The starting design was a nanobody (VHH) directed at a GntR-family helix-turn-helix regulatory protein from Exiguobacterium. The structures and outcomes described here are all model predictions, and none was tested by experiment. Residues are numbered sequentially along each chain, not by an antibody scheme.

Target sequence: MEKKRNAFETNISAIKTMIEKDGFVPGDRIPSERELAERLSISRPSVREALRTLAYLGIIETRHGGGSFLLNRDDHTYIQIIAQFLVTGDSKFEDLAGTLRLLEQAAFVQLADVSILEEHVDSDAAFRETLIATIDNDLFERIWRQVNAFYQSFGQGELYTRAEREAFLKRS

Starting nanobody: EVQLVESGGGLVQAGGSLRLSCVASGITGRMKSMAWYRQPPGNERDWVATIMSLLTLYADSVKGRFTVSRDNAKNTLYLQMNSLEPEDTATYYCWDKDRDIWGQGTLVTVSS

Predicted complex (target, then binder):
């Protein structure tokens, strides 16, 4: 049995397809609520809901009396917002940290020359960024960046202390 | 409420061995990233070791003499201390890094 998409997902996809098909670029004004409802055969309240969500995600900007404009935003922004609702409960910060540690430990085990990390021992962020950059796997790096962005949105603590980073350098 | 309670401290002669335990109560998940710290008399807390899922890290001063392990079924973290030296005299604390929770500590005294 084929799973139905909810109306919200369908409406978002329709708007995205129209943006791509009509060749809109950042800075362009997209059609009004009325025009979108007519073109896509969906109700105006449904279009308004979709546009409001796109504005909250930073994909468009709605100007008072002037319509909606396409913004140049990073694709992972809405994943960060949605993930806040998917990762719930008292352990969400712990799970993000744990996931980052697993990914980074896997990268570290594969690293042949730890000396590239030595100049970054003073910065947890630079140390971890450099470590992940050594992996020749775009999907792995992309997954790490998404989890790390979500982790950073919740906390400002270091994942490793300086003493721990120094110990990483001395394992081999 | 999550609590960490260390035990196993005491008086031991130089060259001896001691095993510390840190029991976590009130947790609904598993222990993930845990650390041992120690505070020598009149000094600041010093990092001893950190245990993670794939790797364990040790301070240089204890590497080769101390071993961290854990028993997830008992929610217990262990510190096996061998070849103890008077410089190892300290109050030992366990720390749940992600929850930012410390135990009360257990005193280890190493006599010469």
């Amino acid at each position: 049995m084929e799973k139905k998409r909810n109306a919200f997902e369908t409406n978002i996809s329709a708007i995205k397809t129209m943006i791509e098909k009509d060749g809109f670029v950042p800075g362009d004004r997209i059609p009004s609520e009325r025009e979108l409802a007519e073109r896509l055969s969906i109700s105006r309240p449904s279009v308004r809901e979709a546009l409001r969500t796109l504005a909250y995600l930073g994909i468009i900007e709605t100007r008072h009396g002037g319509g909606s404009f396409l913004l140049n935003r990073d694709d992972h922004t809405y994943i960060q917002i949605i993930a806040q609702f998917l990762v719930t409960g008292d352990s969400k910060f712990e799970d993000l940290a744990g996931t980052l540690r697993l990914l980074e430990q896997a990268a570290f085990v594969q690293l042949a020359d730890v000396s590239i990390l030595e100049e970054h021992v003073d910065s947890d962020a630079a140390f971890r960024e450099t470590l992940i950059a050594t992996i020749d796997n775009d999907l792995f790096e992309r997954i790490w960046r998404q989890v790390n962005a979500f982790y950073q949105s919740f906390g400002q603590g270091e994942l490793y202390t300086r003493a721990e980073r120094e110990a990483f350098l001395k394992r081999s | 409420e999550v609590q960490l309670v260390e035990s196993g401290g005491g008086l031991v002669q130089a060259g001896g061995s001691l095993r510390l335990s840190c029991v976590a109560s009130g947790i609904t998940g598993r222990m993930k990233s845990m650390a041992w710290y120690r505070q020598p008399p009149g000094n600041e807390r010093d990092w001893v070791a950190t245990i993670m899922s794939l790797l364990t890290l040790y301070a240089d001063s204890v590497k080769g003499r101390f071993t961290v392990s854990r028993d997830n079924a008992k929610n217990t973290l262990y510190l096996q201390m061998n070849s103890l030296e008077p410089e190892d005299t300290a109050t030992y604390y366990c720390w749940d890094k992600d929850r930012d929770i410390w135990g009360q500590g257990t005193l280890v005294t190493v006599s010469s």

The nanobody sat across two helical stretches of the target. Its CDR2 residues M52, L54, L55 and L57 covered the area around target Q105 and F168, with the backbone at positions 54 and 55 hydrogen-bonded to Q105. Binder T50 made a hydrogen bond to target E164. In CDR3, K97, D98 and R99 formed salt bridges with target E164, R101 and E94, respectively. In CDR1, K32 paired with target D95 and S33 rested against target R101. From the framework, W47 lay on target A163, E164 and A167, and D60 paired with target K170.

Each new design was made from the best one so far, called the template, and compared with it.

## Design 1: positions 50 and 99

In comparison to the template, the binder carrying T to Y at position 50 and R to K at position 99 showed a predicted loss of affinity. Binder T50 had been hydrogen-bonded to target E164, and R99 had paired with target E94. The new design could not be placed reliably, so its contacts were unknown. Tyrosine may have been too bulky, or lysine a poorer partner for E94, but the two effects could not be separated.

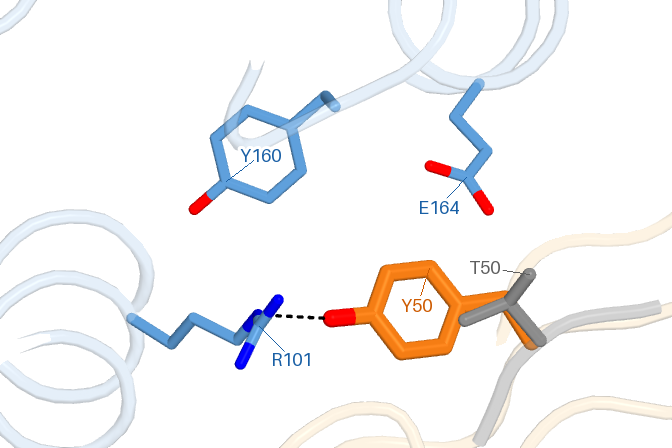
T to Y at position 50 is shown near target R101, Y160 and E164, with the old side chain gray, the new one orange and target residues blue. Here and below, any dashes link polar atoms that lie close in one sampled model; only those that persist from model to model count as bonds in the text.

## Design 2: position 33

With S to G at position 33 in place, the modelled binder plausibly bound about as well as the template. Serine had rested against target R101, which glycine only grazed. Elsewhere, binder K32 gained contact with target E94, and binder K97 was no longer close to the similarly charged R101. The serine side chain seemed dispensable, but removing it brought no net benefit, and the template stayed.

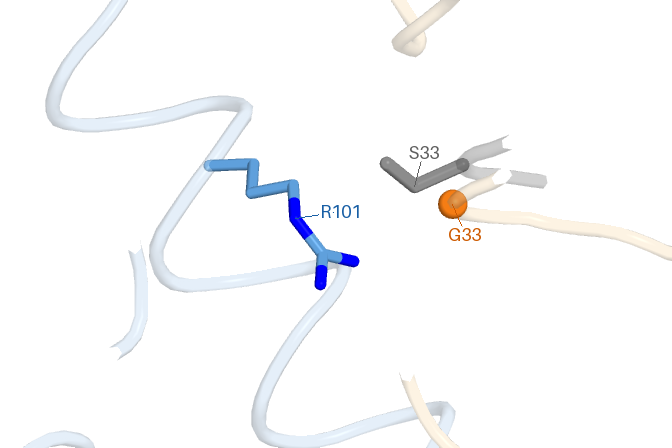
S to G at position 33 is shown beside target R101.

## Design 3: position 98

For D to Y at position 98, the model expected binding to fall. The aspartate had lain against target E94 and formed a salt bridge with target R101. No trustworthy pose emerged for the tyrosine design. A large, neutral ring cannot supply that charge pairing, which was a likely reason for the result.

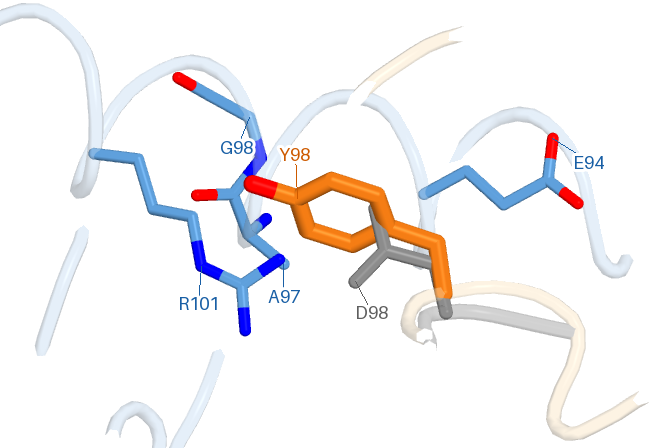
D to Y at position 98 is shown with target E94, A97, G98 and R101.

## Design 4: position 57

Changing L to N at position 57 greatly impaired predicted binding. Leucine had fitted against target A167, F168 and E164, and the model could not settle on a placement without it. Asparagine is similar in size but polar, so it was probably a poor match for the alanine methyl group and phenylalanine ring.

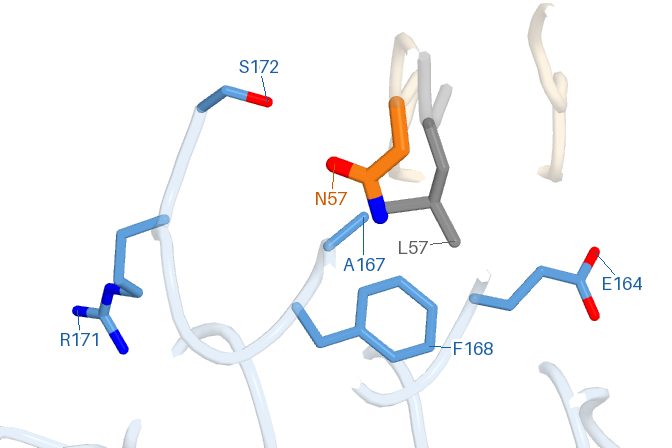
L to N at position 57 is shown with target E164, A167, F168, R171 and S172.

## Design 5: position 50

Relative to the template, the binder carrying T to S at position 50 showed essentially no change in predicted affinity. Serine kept both the hydrogen bond and the close contact with target E164. Nearby, binder M52 reached target Y160 and E164, and binder L54 reached target L102. A small side chain with a hydroxyl group appeared to be enough here, with or without threonine's methyl. The template was retained.

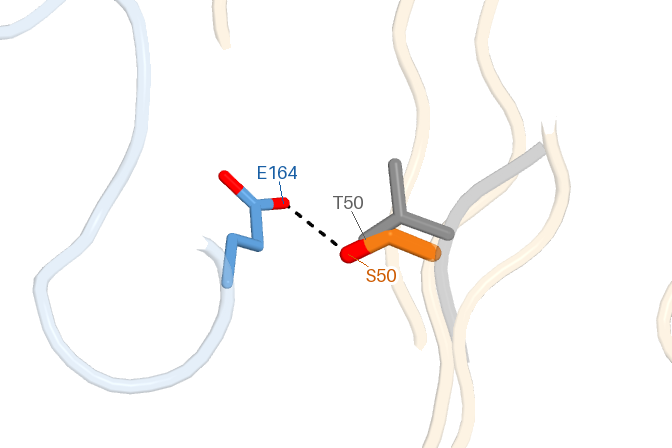
T to S at position 50 is shown beside target E164.

## Design 6: positions 32 and 55

With K to L at position 32 and L to M at position 55, the modelled binder plausibly bound better. Position 32 gave up its salt bridge with target D95, and the leucine only brushed target G98. Binder M55 kept the contacts with target Q105, F168 and R171 and added F108, though the backbone hydrogen bond to Q105 disappeared.

The flexible methionine may have suited the aromatic patch, and exposed salt bridges often contribute little because water competes for both charges. Neither substitution could be credited alone. This design became the template.

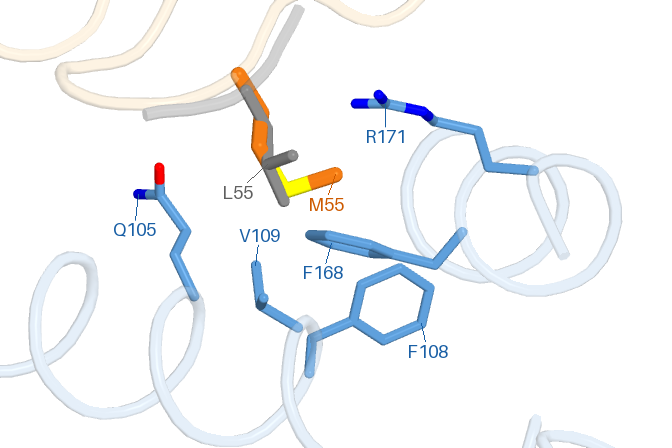
L to M at position 55 is shown with target Q105, F108, V109, F168 and R171.

## Design 7: positions 52 and 57

For M to R at position 52 together with L to R at position 57, the model expected binding to fall sharply. Binder M52 had contacted target Q105 and F168, while L57 had covered E164, A167, F168 and R171. The new design had no dependable pose. Long, positively charged side chains probably suited this partly nonpolar surface poorly, especially with target R101 and R171 nearby, although either substitution might have dominated.

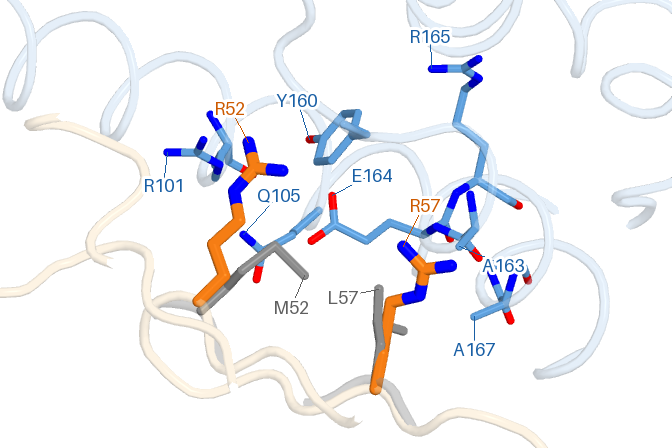
M to R at position 52 and L to R at position 57 are laid onto the earlier design's pose, near target R101, Q105, E164, A167 and F168.

## Design 8: positions 33 and 55

Combining S to A at position 33 with M to L at position 55 improved predicted binding. Alanine stayed against target R101. The restored leucine regained the backbone hydrogen bond to target Q105 and kept contact with Q105, F108 and F168, but not R171. Binder K97 also ceased to lie close to R101, although the same relief had brought no net gain in design 2.

Alanine's methyl may have suited the nonpolar stem of the arginine, but its effect was not isolated. This design became the template. It differed from the start only at positions 32 and 33, so methionine at 55 was not needed for the accumulated predicted gain.

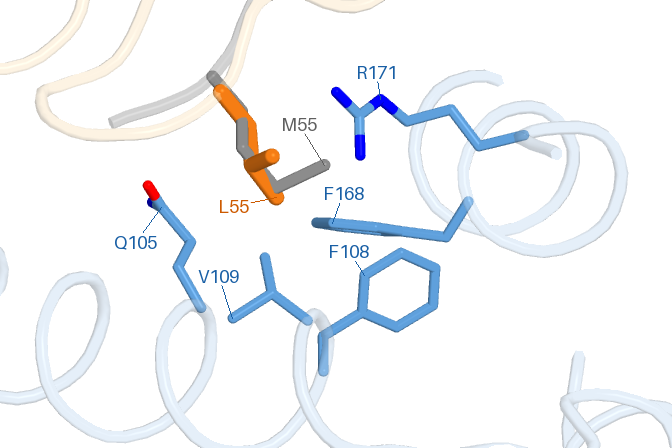
M to L at position 55 is shown with target Q105, F108, V109, F168 and R171.

## Design 9: positions 32 and 58

Compared with the template, the binder carrying L to M at position 32 and Y to Q at position 58 showed about the same predicted affinity. Binder L32 had skimmed target E94 and G98, and methionine settled more firmly against G98. At position 58, both side chains made only marginal contact with target A167. Both positions seemed peripheral, and neither substitution was carried forward.

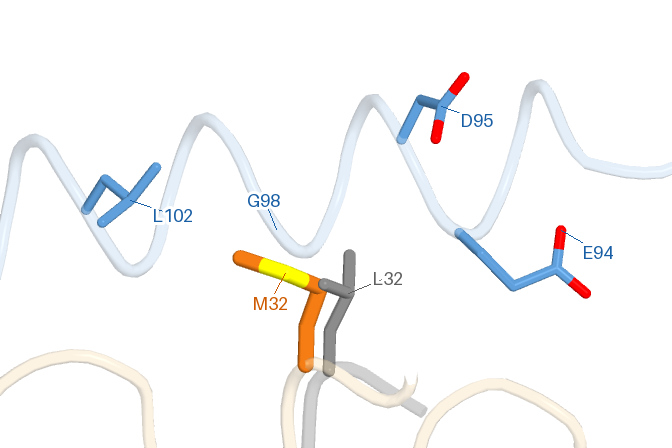
L to M at position 32 is shown with target E94, D95, G98 and L102.

## Design 10: position 57

With L to Y at position 57 in place, the modelled binder plausibly bound worse. Tyrosine still met target A167 and F168 but lost E164. Binder M52 gained a backbone hydrogen bond to target Q105, yet M52 and L54 no longer nestled against that residue, and L55 lost contact with target F168. The larger ring appeared to unsettle CDR2. Together with design 4, this suggested that shape mattered here as well as nonpolar character.

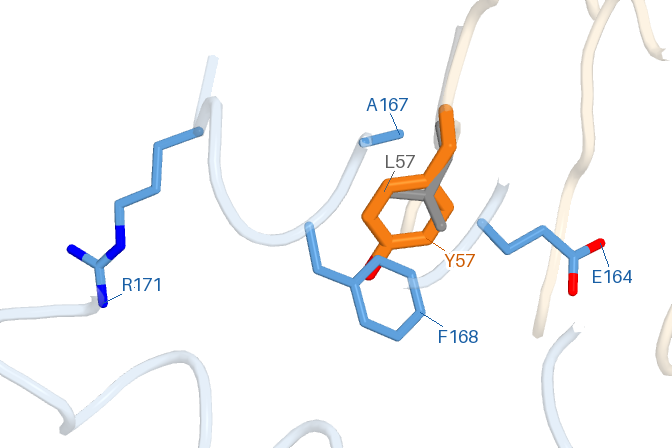
L to Y at position 57 is shown with target E164, A167, F168 and R171.

## Design 11: position 98

For D to M at position 98, the model expected binding to drop steeply. Methionine kept contact with target E94 but lost the salt bridge to R101, and binder M52 also lost touch with R101. Binder S53 gained a backbone hydrogen bond to target Q105, and L54 reached target A106, but these additions evidently did not compensate. As with tyrosine, the missing negative charge was a likely cause.

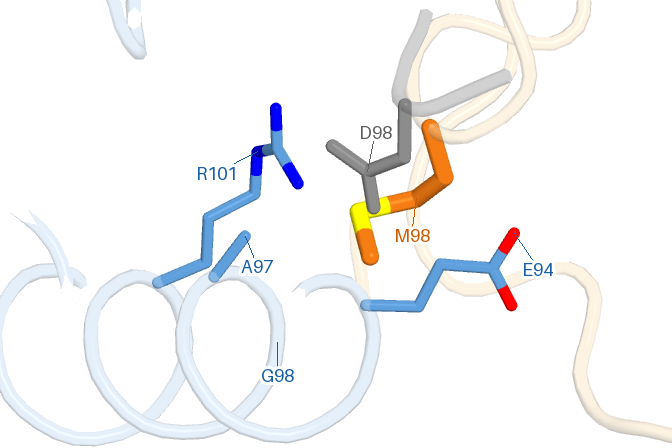
D to M at position 98 is shown with target E94, A97, G98 and R101.

## Design 12: positions 57 and 98

Pairing L to F at position 57 with D to E at position 98 severely impaired predicted binding. Phenylalanine, like tyrosine before it, touched target A167 and F168 but lost E164. Glutamate preserved the salt bridge with target R101 but no longer lay against E94. Keeping nonpolar character at one site and charge at the other was therefore not enough. Either larger side chain could have spoiled the fit, so glutamate's own effect remained unknown.

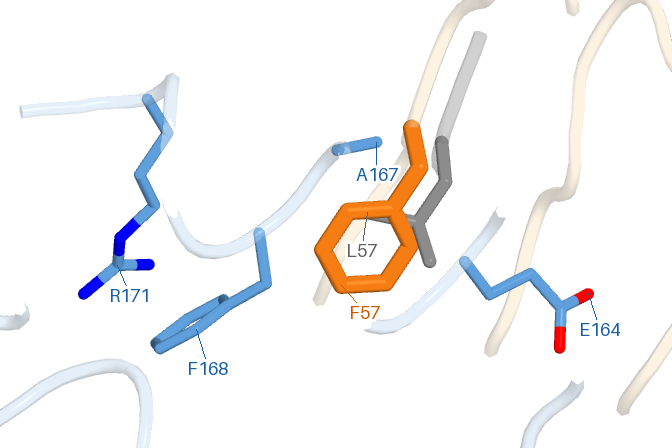
L to F at position 57 is shown with target E164, A167, F168 and R171.

## Design 13: position 98

In comparison to the template, the binder carrying D to V at position 98 showed a large loss of predicted affinity. Valine still touched target E94, but the salt bridge was gone, and binder K97 again sat close to the positive charge of target R101. Because valine is compact, excess bulk was unlikely to be the common explanation for the results at this position.

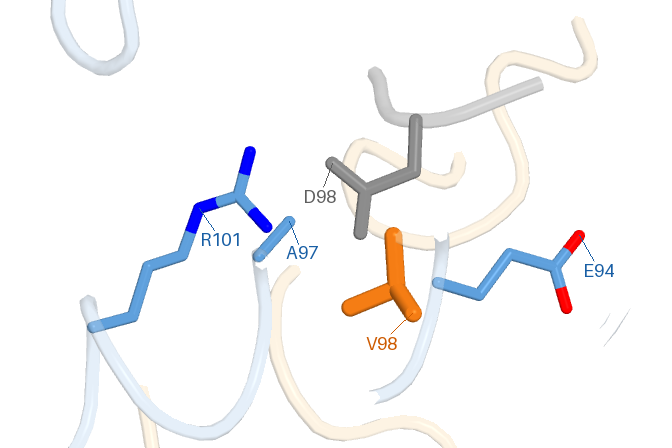
D to V at position 98 is shown with target E94, A97 and R101.

## Design 14: position 98

With D to H at position 98 in place, the modelled binder plausibly bound far worse. Histidine lay against target E94 and made a hydrogen bond to its backbone, but offered no salt bridge to R101. Aromatic, aliphatic and polar replacements had now all lowered predicted binding, and the feature they all lacked was aspartate's negative charge.

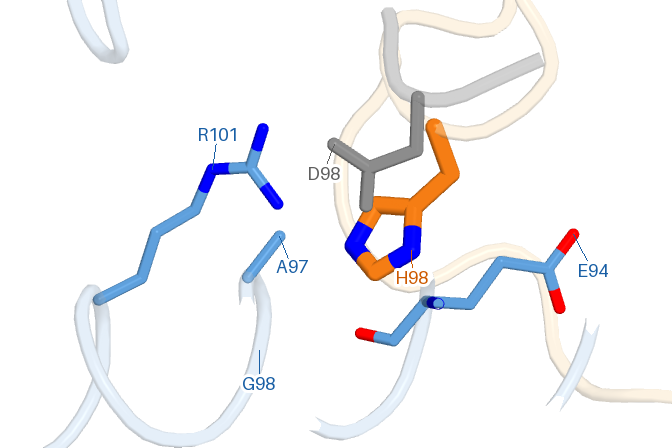
D to H at position 98 is shown with target E94, A97, G98 and R101.

## Design 15: positions 50 and 54

For T to R at position 50 together with L to K at position 54, the model expected binding to fall a long way. Binder T50 had been hydrogen-bonded to target E164, while L54 had rested on target L102 and Q105, with its backbone bonded to Q105. The new complex could not be modelled with confidence. Arginine could in principle pair with E164, but may have lacked room, while lysine would bring a charge next to the nonpolar L102. The responsibility could not be assigned to either alone.

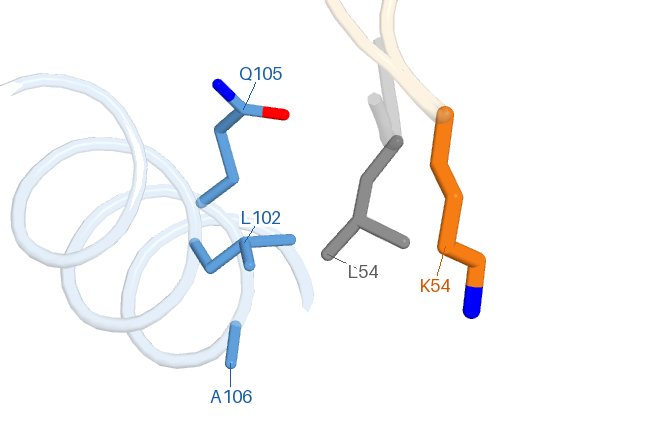
L to K at position 54 is laid onto the earlier design's pose, near target L102, Q105 and A106.

## Design 16: position 53

Changing S to Q at position 53 improved predicted binding. Serine had contacted only target L102. Glutamine kept that contact, extended over target G98 and formed a hydrogen bond with its backbone. Glycine has no side chain to shield the helix backbone, so a longer polar residue could plausibly reach a partner that serine missed. As the only substitution, it could be credited with the gain, and this design became the template.

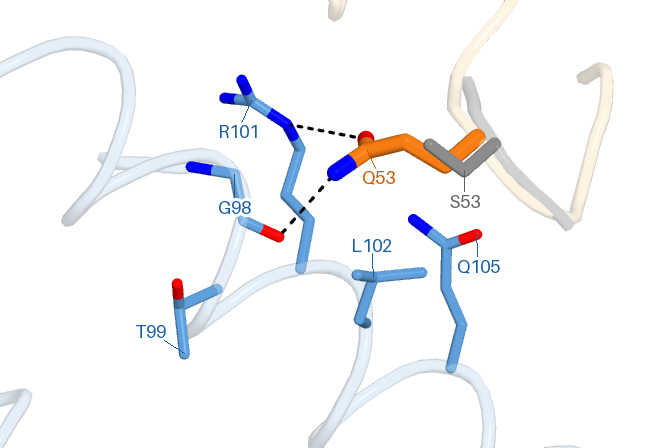
S to Q at position 53 is shown with target G98, T99, R101, L102 and Q105.

## Design 17: positions 32 and 54

Relative to the template, the binder carrying L to E at position 32 and L to I at position 54 showed no appreciable change in predicted affinity. Binder L32 had lightly touched target E94, G98 and R101, whereas glutamate grazed only G98. Isoleucine reproduced leucine's contacts with target L102 and Q105, including the backbone hydrogen bond. Binder M52 gained contact with target F168, and Q53 gained a hydrogen bond to Q105. The conservative exchange at 54 and the loose contact at 32 probably explained the tolerance, and the template was kept.

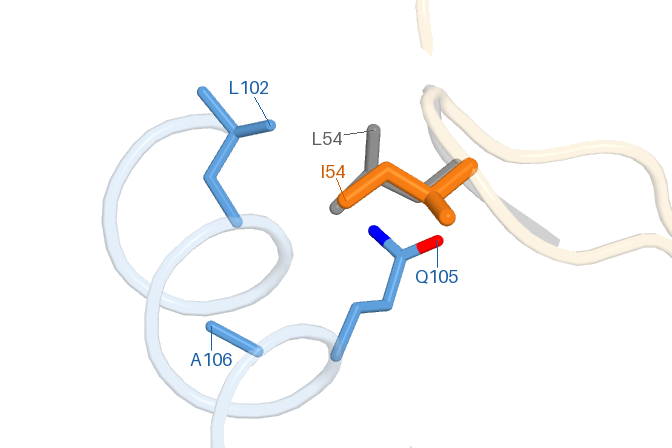
L to I at position 54 is shown with target L102, Q105 and A106.

## The final design

Design 16 was the best overall. It carried K to L at position 32, S to A at position 33 and S to Q at position 53. Its interface was modelled with confidence, and it was predicted to bind far better than the starting nanobody.

Final nanobody: EVQLVESGGGLVQAGGSLRLSCVASGITGRMLAMAWYRQPPGNERDWVATIMQLLTLYADSVKGRFTVSRDNAKNTLYLQMNSLEPEDTATYYCWDKDRDIWGQGTLVTVSS

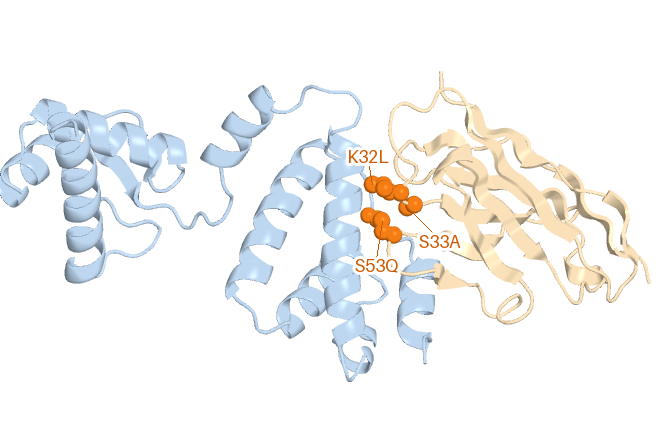
The whole final complex is shown with the target pale blue, the binder pale orange and the side chains that differ from the start as orange spheres.

## What the target wanted from a binder

The predictions favored a nonpolar CDR2 surface, with M52, L54, L55 and L57 spread over target L102, Q105, F108 and F168, and backbone hydrogen bonds to Q105. Leucine was the preferred residue at binder position 57, whereas designs with isoleucine at 54 or methionine at 55 were accommodated.

Around this patch, the predictions favored aspartate at binder position 98 to pair with target R101, a small hydroxyl-bearing residue at 50 for target E164, and glutamine at 53 to reach the backbone of target G98. Alanine at 33 and leucine at 32 arrived in improved designs, though neither was tested alone, and position 32 appeared permissive. Binder W47, D60, K97 and R99 kept their contacts in the final design, but their individual importance was not established.

The clearest things to avoid were removing the negative charge at position 98 and placing a polar or aromatic residue at 57. The predictions also disfavored designs with bulky residues at 50 or new positive charges within the CDR2 patch, although that evidence came only from paired substitutions.